# Fitting a minibinder to a nucleotidyl transferase domain

The surface this binder covers is a largely hydrophobic helical stretch, edged by lysines and serines, with an aromatic loop beside it. It belongs to a polymerase nucleotidyl transferase domain-containing protein from Nitrospirota. All structures and binding effects described here come from computation, not experiment.

Target sequence: MDLALTEKEGNLKYFRVNKNSSLFPELKGLIAKSLGLPGALKSVLSAAEAKTAFIYGPYTGNASLPSLDLFVVTDSNHIRKNLDDIEKRFGREIHLLMMNTSEYRAKKKSGERRLKKLLNAKKILLIGRL

Starting binder, 83 residues: MSLKEEFQQVGRELGKVFNKKDPSIKTAEIRVSKDPNGDIAFIFYLKSGGKVIVFLSKIRFFSMDSQEEFLNFLADELKEKLN

Predicted structure:
């Protein structure tokens, strides 16, 4: 379906929806491809305001694996959509483990066994500090 | 097609979109830094022989919701730099 780009009244808005144009989604895909998977994740997680994020598990030793494990500390509920886009573009599964900031702080301070093990394991830090 | 050639193609398409609205714009080029939090550079080549560069951070770009938002951001920035 073709929609012509139209000039808006005056100079306030130049463009309307162009259903034939794929510039924006195409450029998003190209930039993600140029960054590689960890770089694309870092950009998406930064845009979603994640406080801490890292890759853990077998992917840290073998980046060719079809899936990766991702730990994210965020107060945002809108991260999954951006991750779904990354999964499609790279053909990989992302197994997400989420925690809000107060839960993370509390478990880290108490030395909760599973989190302590996770924080001591090999990881690829994407956002923030441990 | 190489990733460089794909960026060149998208840059030419962007240039055509802007040329339709402002004939002083000849073509465009897109360059992307390797830094995940770095910038995208949109280089607009003018028929007069000069160029105008609009920067957009990757973080800002990925947070945009639509093509209309993206193109209008570039148009506003370009207008500011041409004045």
């Amino acid at each position: 379906m073709d929609l012509a780009l139209t000039e808006k009244e005056g100079n306030l808005k130049y463009f309307r929806v162009n259903k034939n144009s794929s510039l924006f989604p195409e450029l998003k895909g190209l930039i993600a491809k140029s960054l590689g998977l960890p770089g694309a994740l870092k950009s998406v997680l930064s845009a979603a305001e994640a406080k801490t994020a890292f890759i853990y598990g077998p992917y840290t030793g073998n980046a060719s694996l079809p899936s990766l494990d991702l730990f994210v500390v965020t107060d945002s509920n809108h991260i999954r959509k951006n991750l779904d886009d990354i999964e499609k573009r790279f053909g990989r599964e992302i197994h997400l483990l989420m925690m809000n900031t107060s839960e993370y702080r509390a478990k880290k301070k108490s030395g909760e066994r599973r989190l302590k093990k996770l924080l001591n394991a090999k990881k690829i830090l994407l956002i923030g500090r441990l | 097609m190489s990733l460089k050639e794909e960026f060149q193609q998208v840059g030419r398409e962007l240039g055509k979109v802007f040329n339709k609205k402002d004939p002083s714009i000849k073509t465009a080029e897109i360059r992307v830094s390797k830094d995940p939090n770095g910038d995208i550079a949109f280089i607009f080549y003018l028929k007069s022989g000069g160029k105008v560069i609009v920067f957009l951070s990757k973080i800002r770009f990925f947070s945009m919701d639509s093509q209309e938002e993206f193109l209008n951001f570039l148009a506003d920035e370009l207008k500011e730099k041409l004045n």

The binder's first two helices and its strands surround target L27, L30 and I31, while its third helix reaches target F15, S21 and F24. Every mutation is in the binder, and each variant is compared with its parent, the best design so far.

## F61->L + S63->A + Q67->E

Binder F61 lies against target F24, L27, K28 and I31, and S63 only grazes target A47. Binder Q67 hydrogen-bonds to target S21 and the backbone of L23 and F24.

The variant scores far above the starting design and becomes the parent. The binder shifts: L61 keeps target L27 and I31, A63 makes a backbone hydrogen bond to target S43, and E67 retains the bond to target S21. The smaller leucine may let the second helix settle more closely, but no mutation can be credited individually.

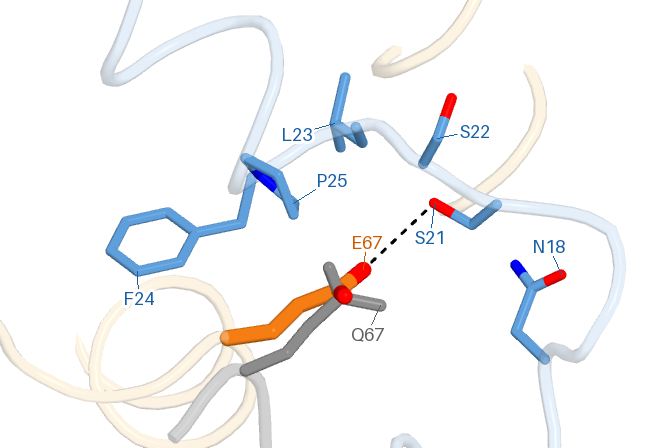
Q67->E near target S21, L23 and F24, with the old side chain gray, the new one orange and target residues blue. Throughout, dashed lines are the polar contacts of just the one model drawn; some don't hold up in repeat predictions, and the text doesn't count them.

## F7->R + F42->L + F62->Q

Binder F7 covers target L27, L30 and I31, and F42 also meets L27. Binder F62 nestles among target K28, A32, L35, A40, S43, V44, I86 and R89.

By the model, this variant is far less likely to bind, and it has no reliable placement. Removing three aromatic rings, two of them for polar groups, probably leaves the hydrophobic surface poorly covered.

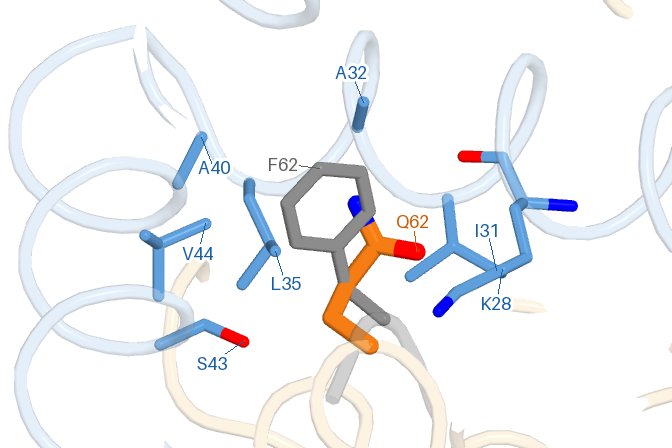
F62->Q beside target K28, L35, A40 and V44.

## E6->M + V10->L + E68->I

Binder E6 touches target L30, V10 meets target L23, E26 and L27, and E68 lies by target L12 and R16.

The modelled interaction gets weaker. M6 keeps target L30, L10 adds it, and I68 meets target F15, R16 and V17, while binder L3 loses target S34. Both discarded glutamates sit near positive target residues, K33 and R16, so lost electrostatic attraction may outweigh the added nonpolar surface.

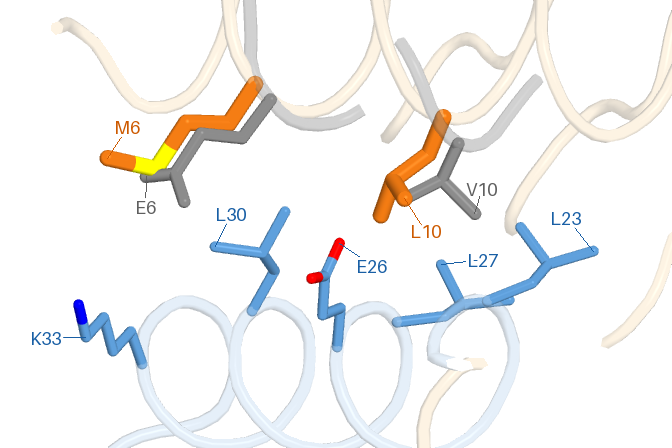
V10->L and E6->M facing target L23, E26, L27, L30 and K33.

## D22->S + F42->I + L61->E

Binder D22, in a loop, has no lasting target contact. F42 touches target L27, and L61 touches both L27 and I31.

The variant comes out far behind in the prediction, without a dependable pose. Pressing a carboxylate against leucine and isoleucine is a plausible cause, since it sheds water without gaining a partner, though the lost ring at 42 may also matter.

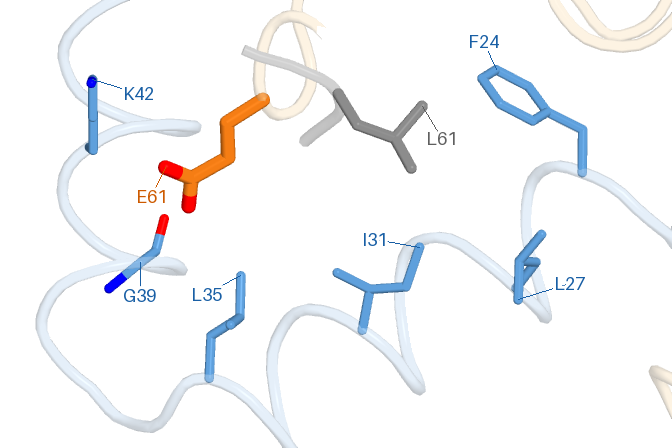
L61->E near target F24, L27 and I31.

## L3->N + F62->N + F70->W

Binder L3 rests against target L30, K33 and S34. F62 fills its niche around target L35 and V44, and F70 covers target F24 and L27.

Together the mutations are predicted to destabilize the complex greatly, and its geometry becomes uncertain. Small polar asparagines probably replace the nonpolar contacts poorly, and tryptophan may crowd its neighbors.

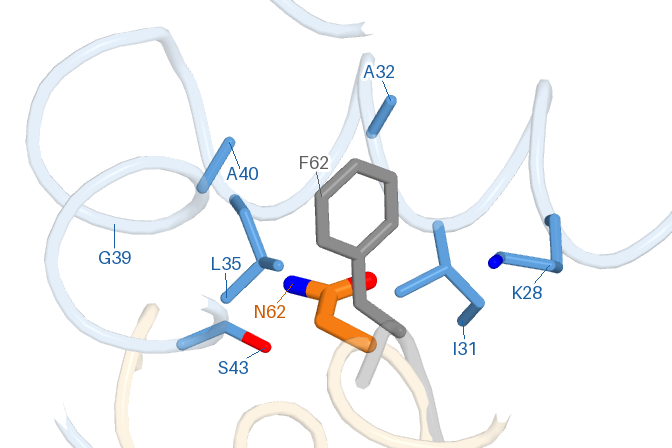
F62->N near target K28, I31, L35 and S43, with the variant laid onto the parent's pose.

## K21->R + I59->T + L61->N

Binder K21 leans on target F15, I59 adjoins target K42 and S43, and L61 contacts target L27 and I31.

This variant scores far below the parent, and the model cannot place it with confidence. Arginine preserves the charge at 21, so the likelier cause is the loss of hydrophobic surface from the second helix.

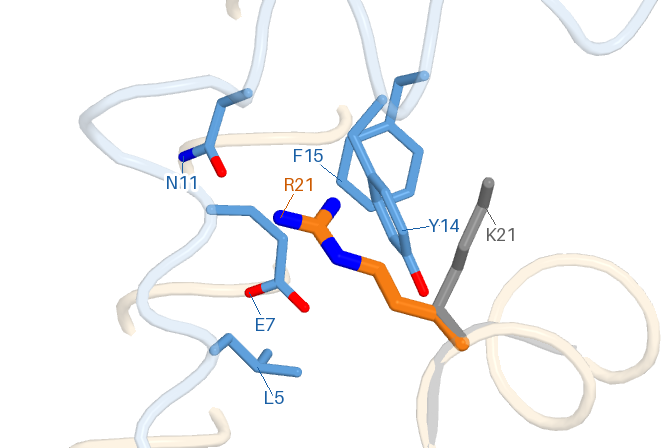
K21->R near target Y14 and F15, with the variant superposed on the parent's pose.

## P36->D + L61->H + F62->Y

Binder P36 brushes target S34 and L35. L61 sits against target L27 and I31, with F62 in the adjacent niche.

Predicted binding is much weaker, and no trustworthy arrangement emerges. Each mutation brings polar atoms toward a mostly nonpolar surface. Even tyrosine's hydroxyl may be hard to accommodate, although its effect is not isolated.

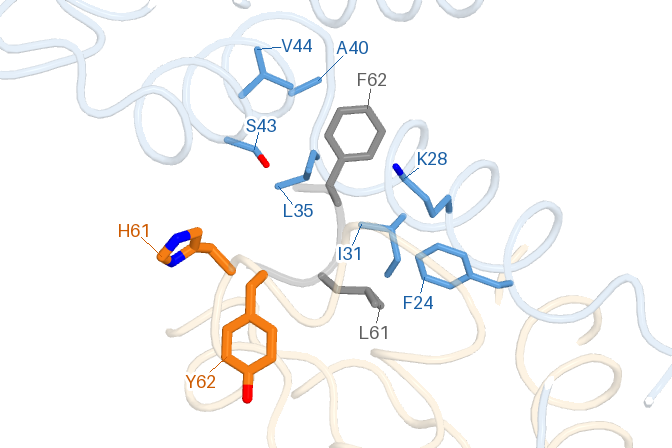
F62->Y and L61->H near target F24, I31, L35 and V44, with the variant laid onto the parent's pose.

## L3->S + F62->M + E68->R

Binder L3 touches target L30, K33 and S34, F62 reaches target L35, A40 and V44, and E68 borders target L12 and R16.

The variant falls far behind in the prediction. S3 and R68 make no lasting contact, and M62 touches only target K28, I31 and S43. Methionine apparently fills the niche less well than the ring, and target R16 may repel the new arginine.

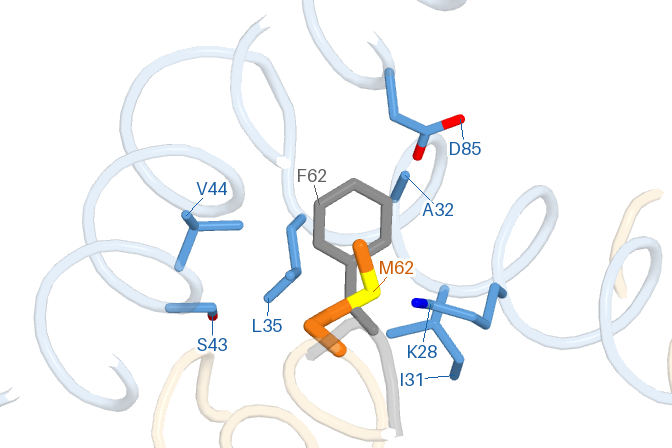
F62->M beside target K28, I31, L35 and S43.

## K21->I + L61->F + E67->Q

Binder K21 contacts target F15, L61 contacts target L27 and I31, and E67 hydrogen-bonds to target S21. Two of these mutations restore starting residues.

The modelled interaction gets much weaker. The pose shifts, F61 and Q67 recover most of their original contacts, and I21 loses target F15. This suggests that L61, E67 or both contribute to the earlier gain, with the mutation at 21 clouding the comparison.

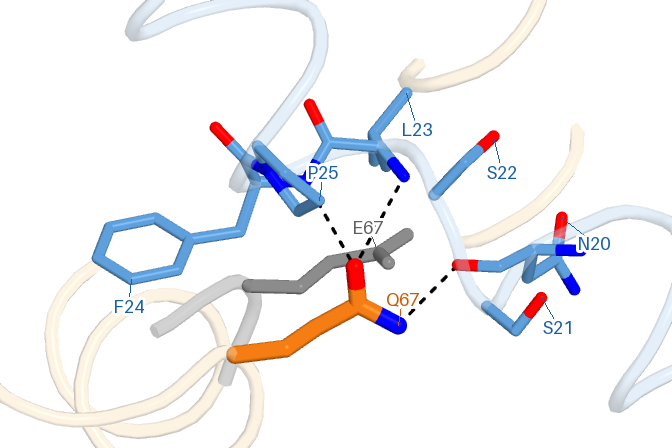
E67->Q near target S21, L23 and F24.

## F7->I + K21->M + E67->V

Binder F7 spans target L27, L30 and I31, K21 meets target F15, and E67 bonds to target S21.

The model makes this variant much less likely to bind. M21 keeps target F15, but I7 reaches only target L30, and V67 touches target V17 and F24 without hydrogen bonding. Shorter reach at 7 and lost polarity at 67 could both contribute.

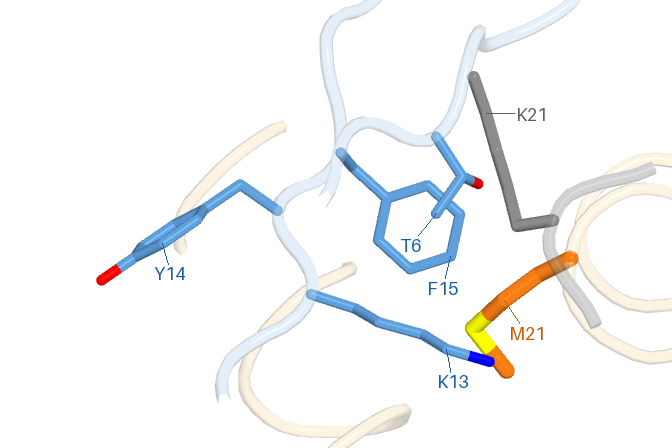
K21->M beside target K13, Y14 and F15.

## F7->R + V17->A + E67->D

Binder F7 covers target L27, L30 and I31, binder V17 touches target F15, and E67 pairs with target S21.

The variant scores below the parent. R7 retains only target L30, and A17 trades target F15 for target L3. D67 bonds to the backbone of target F24 instead of S21. Thinner hydrophobic coverage probably costs something, while aspartate may partly preserve the polar attachment.

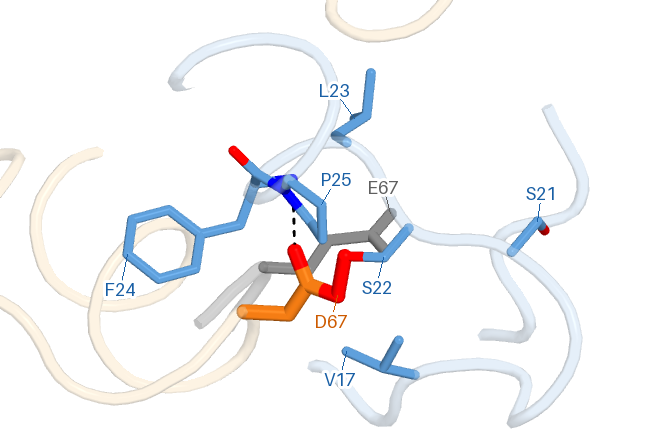
E67->D near target V17, S21 and F24.

## A75->M

Binder A75, on the third helix, has no persistent target contact in the parent.

Methionine here is predicted to destabilize the complex. It reaches target Y14 and F15, but binder V10 loses target L27 and binder K58 loses target S34. The added bulk may nudge the binder out of position, offsetting the local gain.

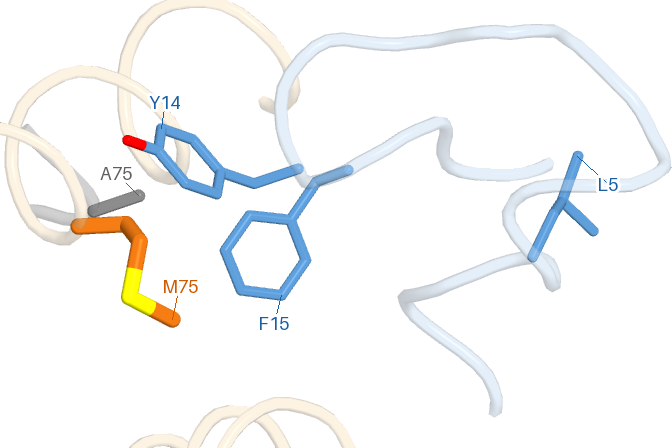
A75->M beside target L5, Y14 and F15.

## L3->Y + V17->T + K21->F

Binder L3 meets target L30, K33 and S34, while binder V17 and K21 both touch target F15.

The prediction is essentially unchanged, and the parent stays. Y3 hydrogen-bonds to the backbone of target L30, T17 touches target L3 and F15, and F21 meets target L5, K13 and F15. These peripheral positions seem tolerant, unless opposing effects cancel.

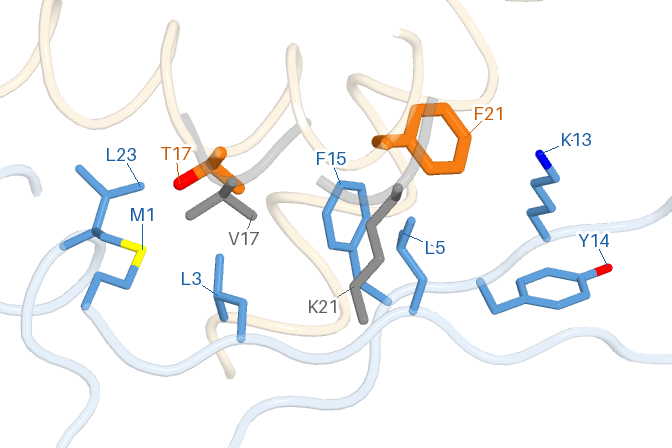
K21->F and V17->T near target L3, L5, K13 and F15.

## L14->F + L61->F + F70->M

Binder L14 touches target L23, L61 meets target L27 and I31, and F70 covers target F24 and L27.

This combination comes out behind in the prediction. F14 adds target L27, F61 gains target F24 and K28 but loses I31, and M70 exchanges target L27 for L23. All three remain hydrophobic, so the difficulty is probably shape.

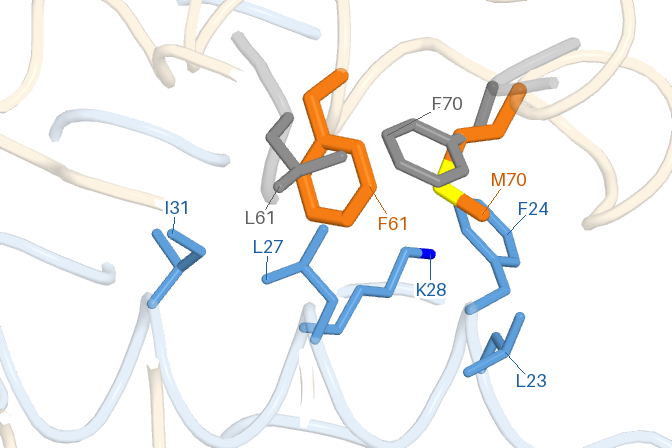
L61->F and F70->M around target L23, F24, L27 and I31.

## F62->I

Binder F62 occupies the niche lined by target A32, L35, A40 and V44, and makes a backbone hydrogen bond to target K28.

With this single mutation, the modelled interaction gets far weaker. I62 keeps the hydrogen bond but none of the packing. Hydrophobicity alone appears insufficient: a short, branched side chain seems unable to reach where the flat ring does.

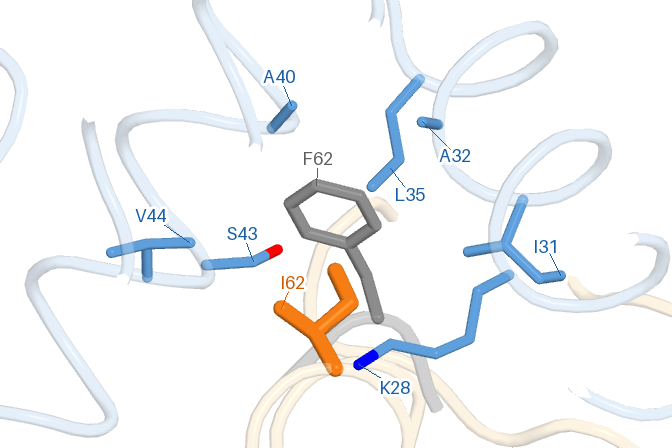
F62->I near target K28, A32, L35, A40 and V44.

## K58->I

Binder K58 lies along target I31 and L35 and hydrogen-bonds to target S34.

Isoleucine is predicted to stabilize the complex, and this variant becomes the parent. I58 keeps target I31 and L35 but gives up the hydrogen bond. The pose shifts, bringing binder V10 onto target L30 and binder I30 onto target L27, while binder I59 leaves target K42 and S43. An uncharged side chain probably suits this nonpolar spot better than lysine.

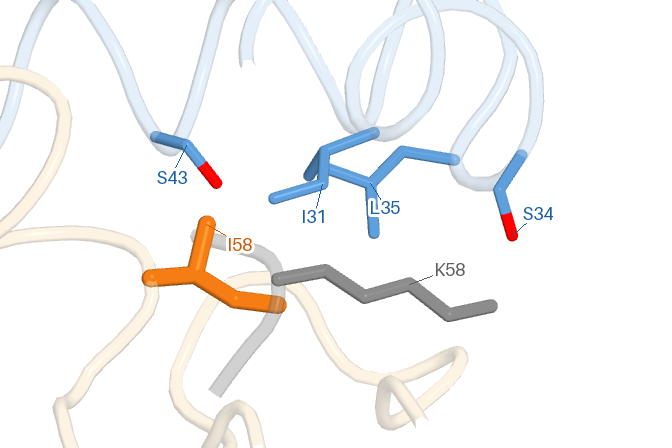
K58->I beside target I31, S34 and L35.

## P36->N + L61->W + F70->I

In the new parent, binder P36 touches target L35 and G39 and makes a backbone hydrogen bond to S43. L61 meets target F24, L27 and K28, and F70 covers F24 and L27.

The variant scores below its parent. W61 adds target I31 and a backbone hydrogen bond to target R89, but N36 and I70 only skim the target. In the shifted pose, binder V32 and I58 lose target I31, suggesting that tryptophan gains contact at its neighbors' expense.

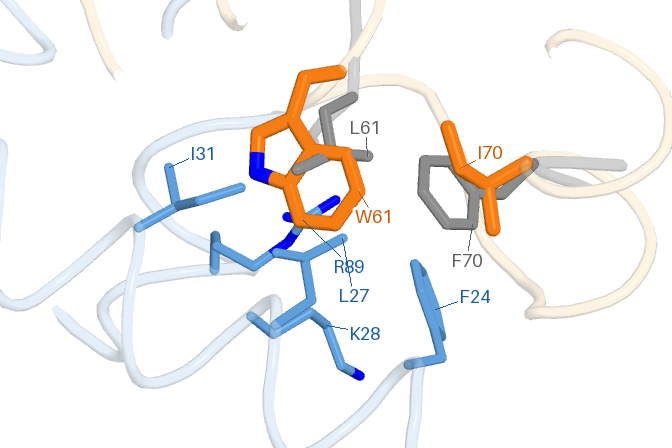
L61->W and F70->I near target F24, L27, I31 and R89, with the parent binder laid onto the new pose.

## K51->S

Binder K51, on the third strand, makes no lasting contact with the target.

The variant comes out level in the prediction and is not carried forward. S51 also stays clear of the target, which probably explains the indifference.

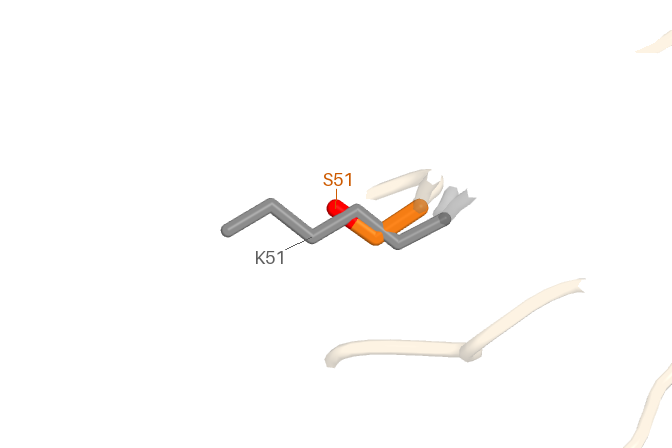
K51->S, with no target residue close enough to be drawn.

## The resulting design

The best design carries K58->I + F61->L + S63->A + Q67->E. It scores far above the starting binder, with a confidently predicted interface.

Final sequence: MSLKEEFQQVGRELGKVFNKKDPSIKTAEIRVSKDPNGDIAFIFYLKSGGKVIVFLSIIRLFAMDSEEEFLNFLADELKEKLN

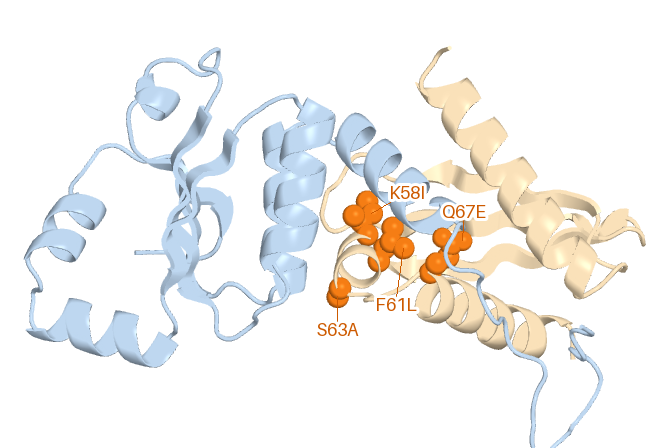
The final complex, with the target pale blue, the binder pale orange and side chains that differ from the start as orange spheres.

## What this target wants

The predictions favor a closely fitted hydrophobic face over target F24, L27, L30, I31 and L35. The clearest evidence comes from single mutations in the binder's second helix. Position 62 favors phenylalanine over isoleucine, lying by target K28, S43 and V44 in the final pose. Position 58 favors isoleucine over lysine against target I31 and L35.

Combined mutations give softer guidance. They favor a compact leucine at binder 61 and phenylalanines at 7, 42 and 70 around target L27. At binder 67 they favor glutamate, which in the final model accepts hydrogen bonds from target S21 and the backbone of L23 and F24. Binder 3, 17 and 21 appear to allow some variety, and the exchange at 51 makes no predicted difference.

The predictions argue against polar or charged groups at binder 61 and 62, against giving up the central aromatic rings, and against added bulk at 75. Extra contacts at the rim bring no predicted gain here, so the fit over the target's hydrophobic helix deserves attention first.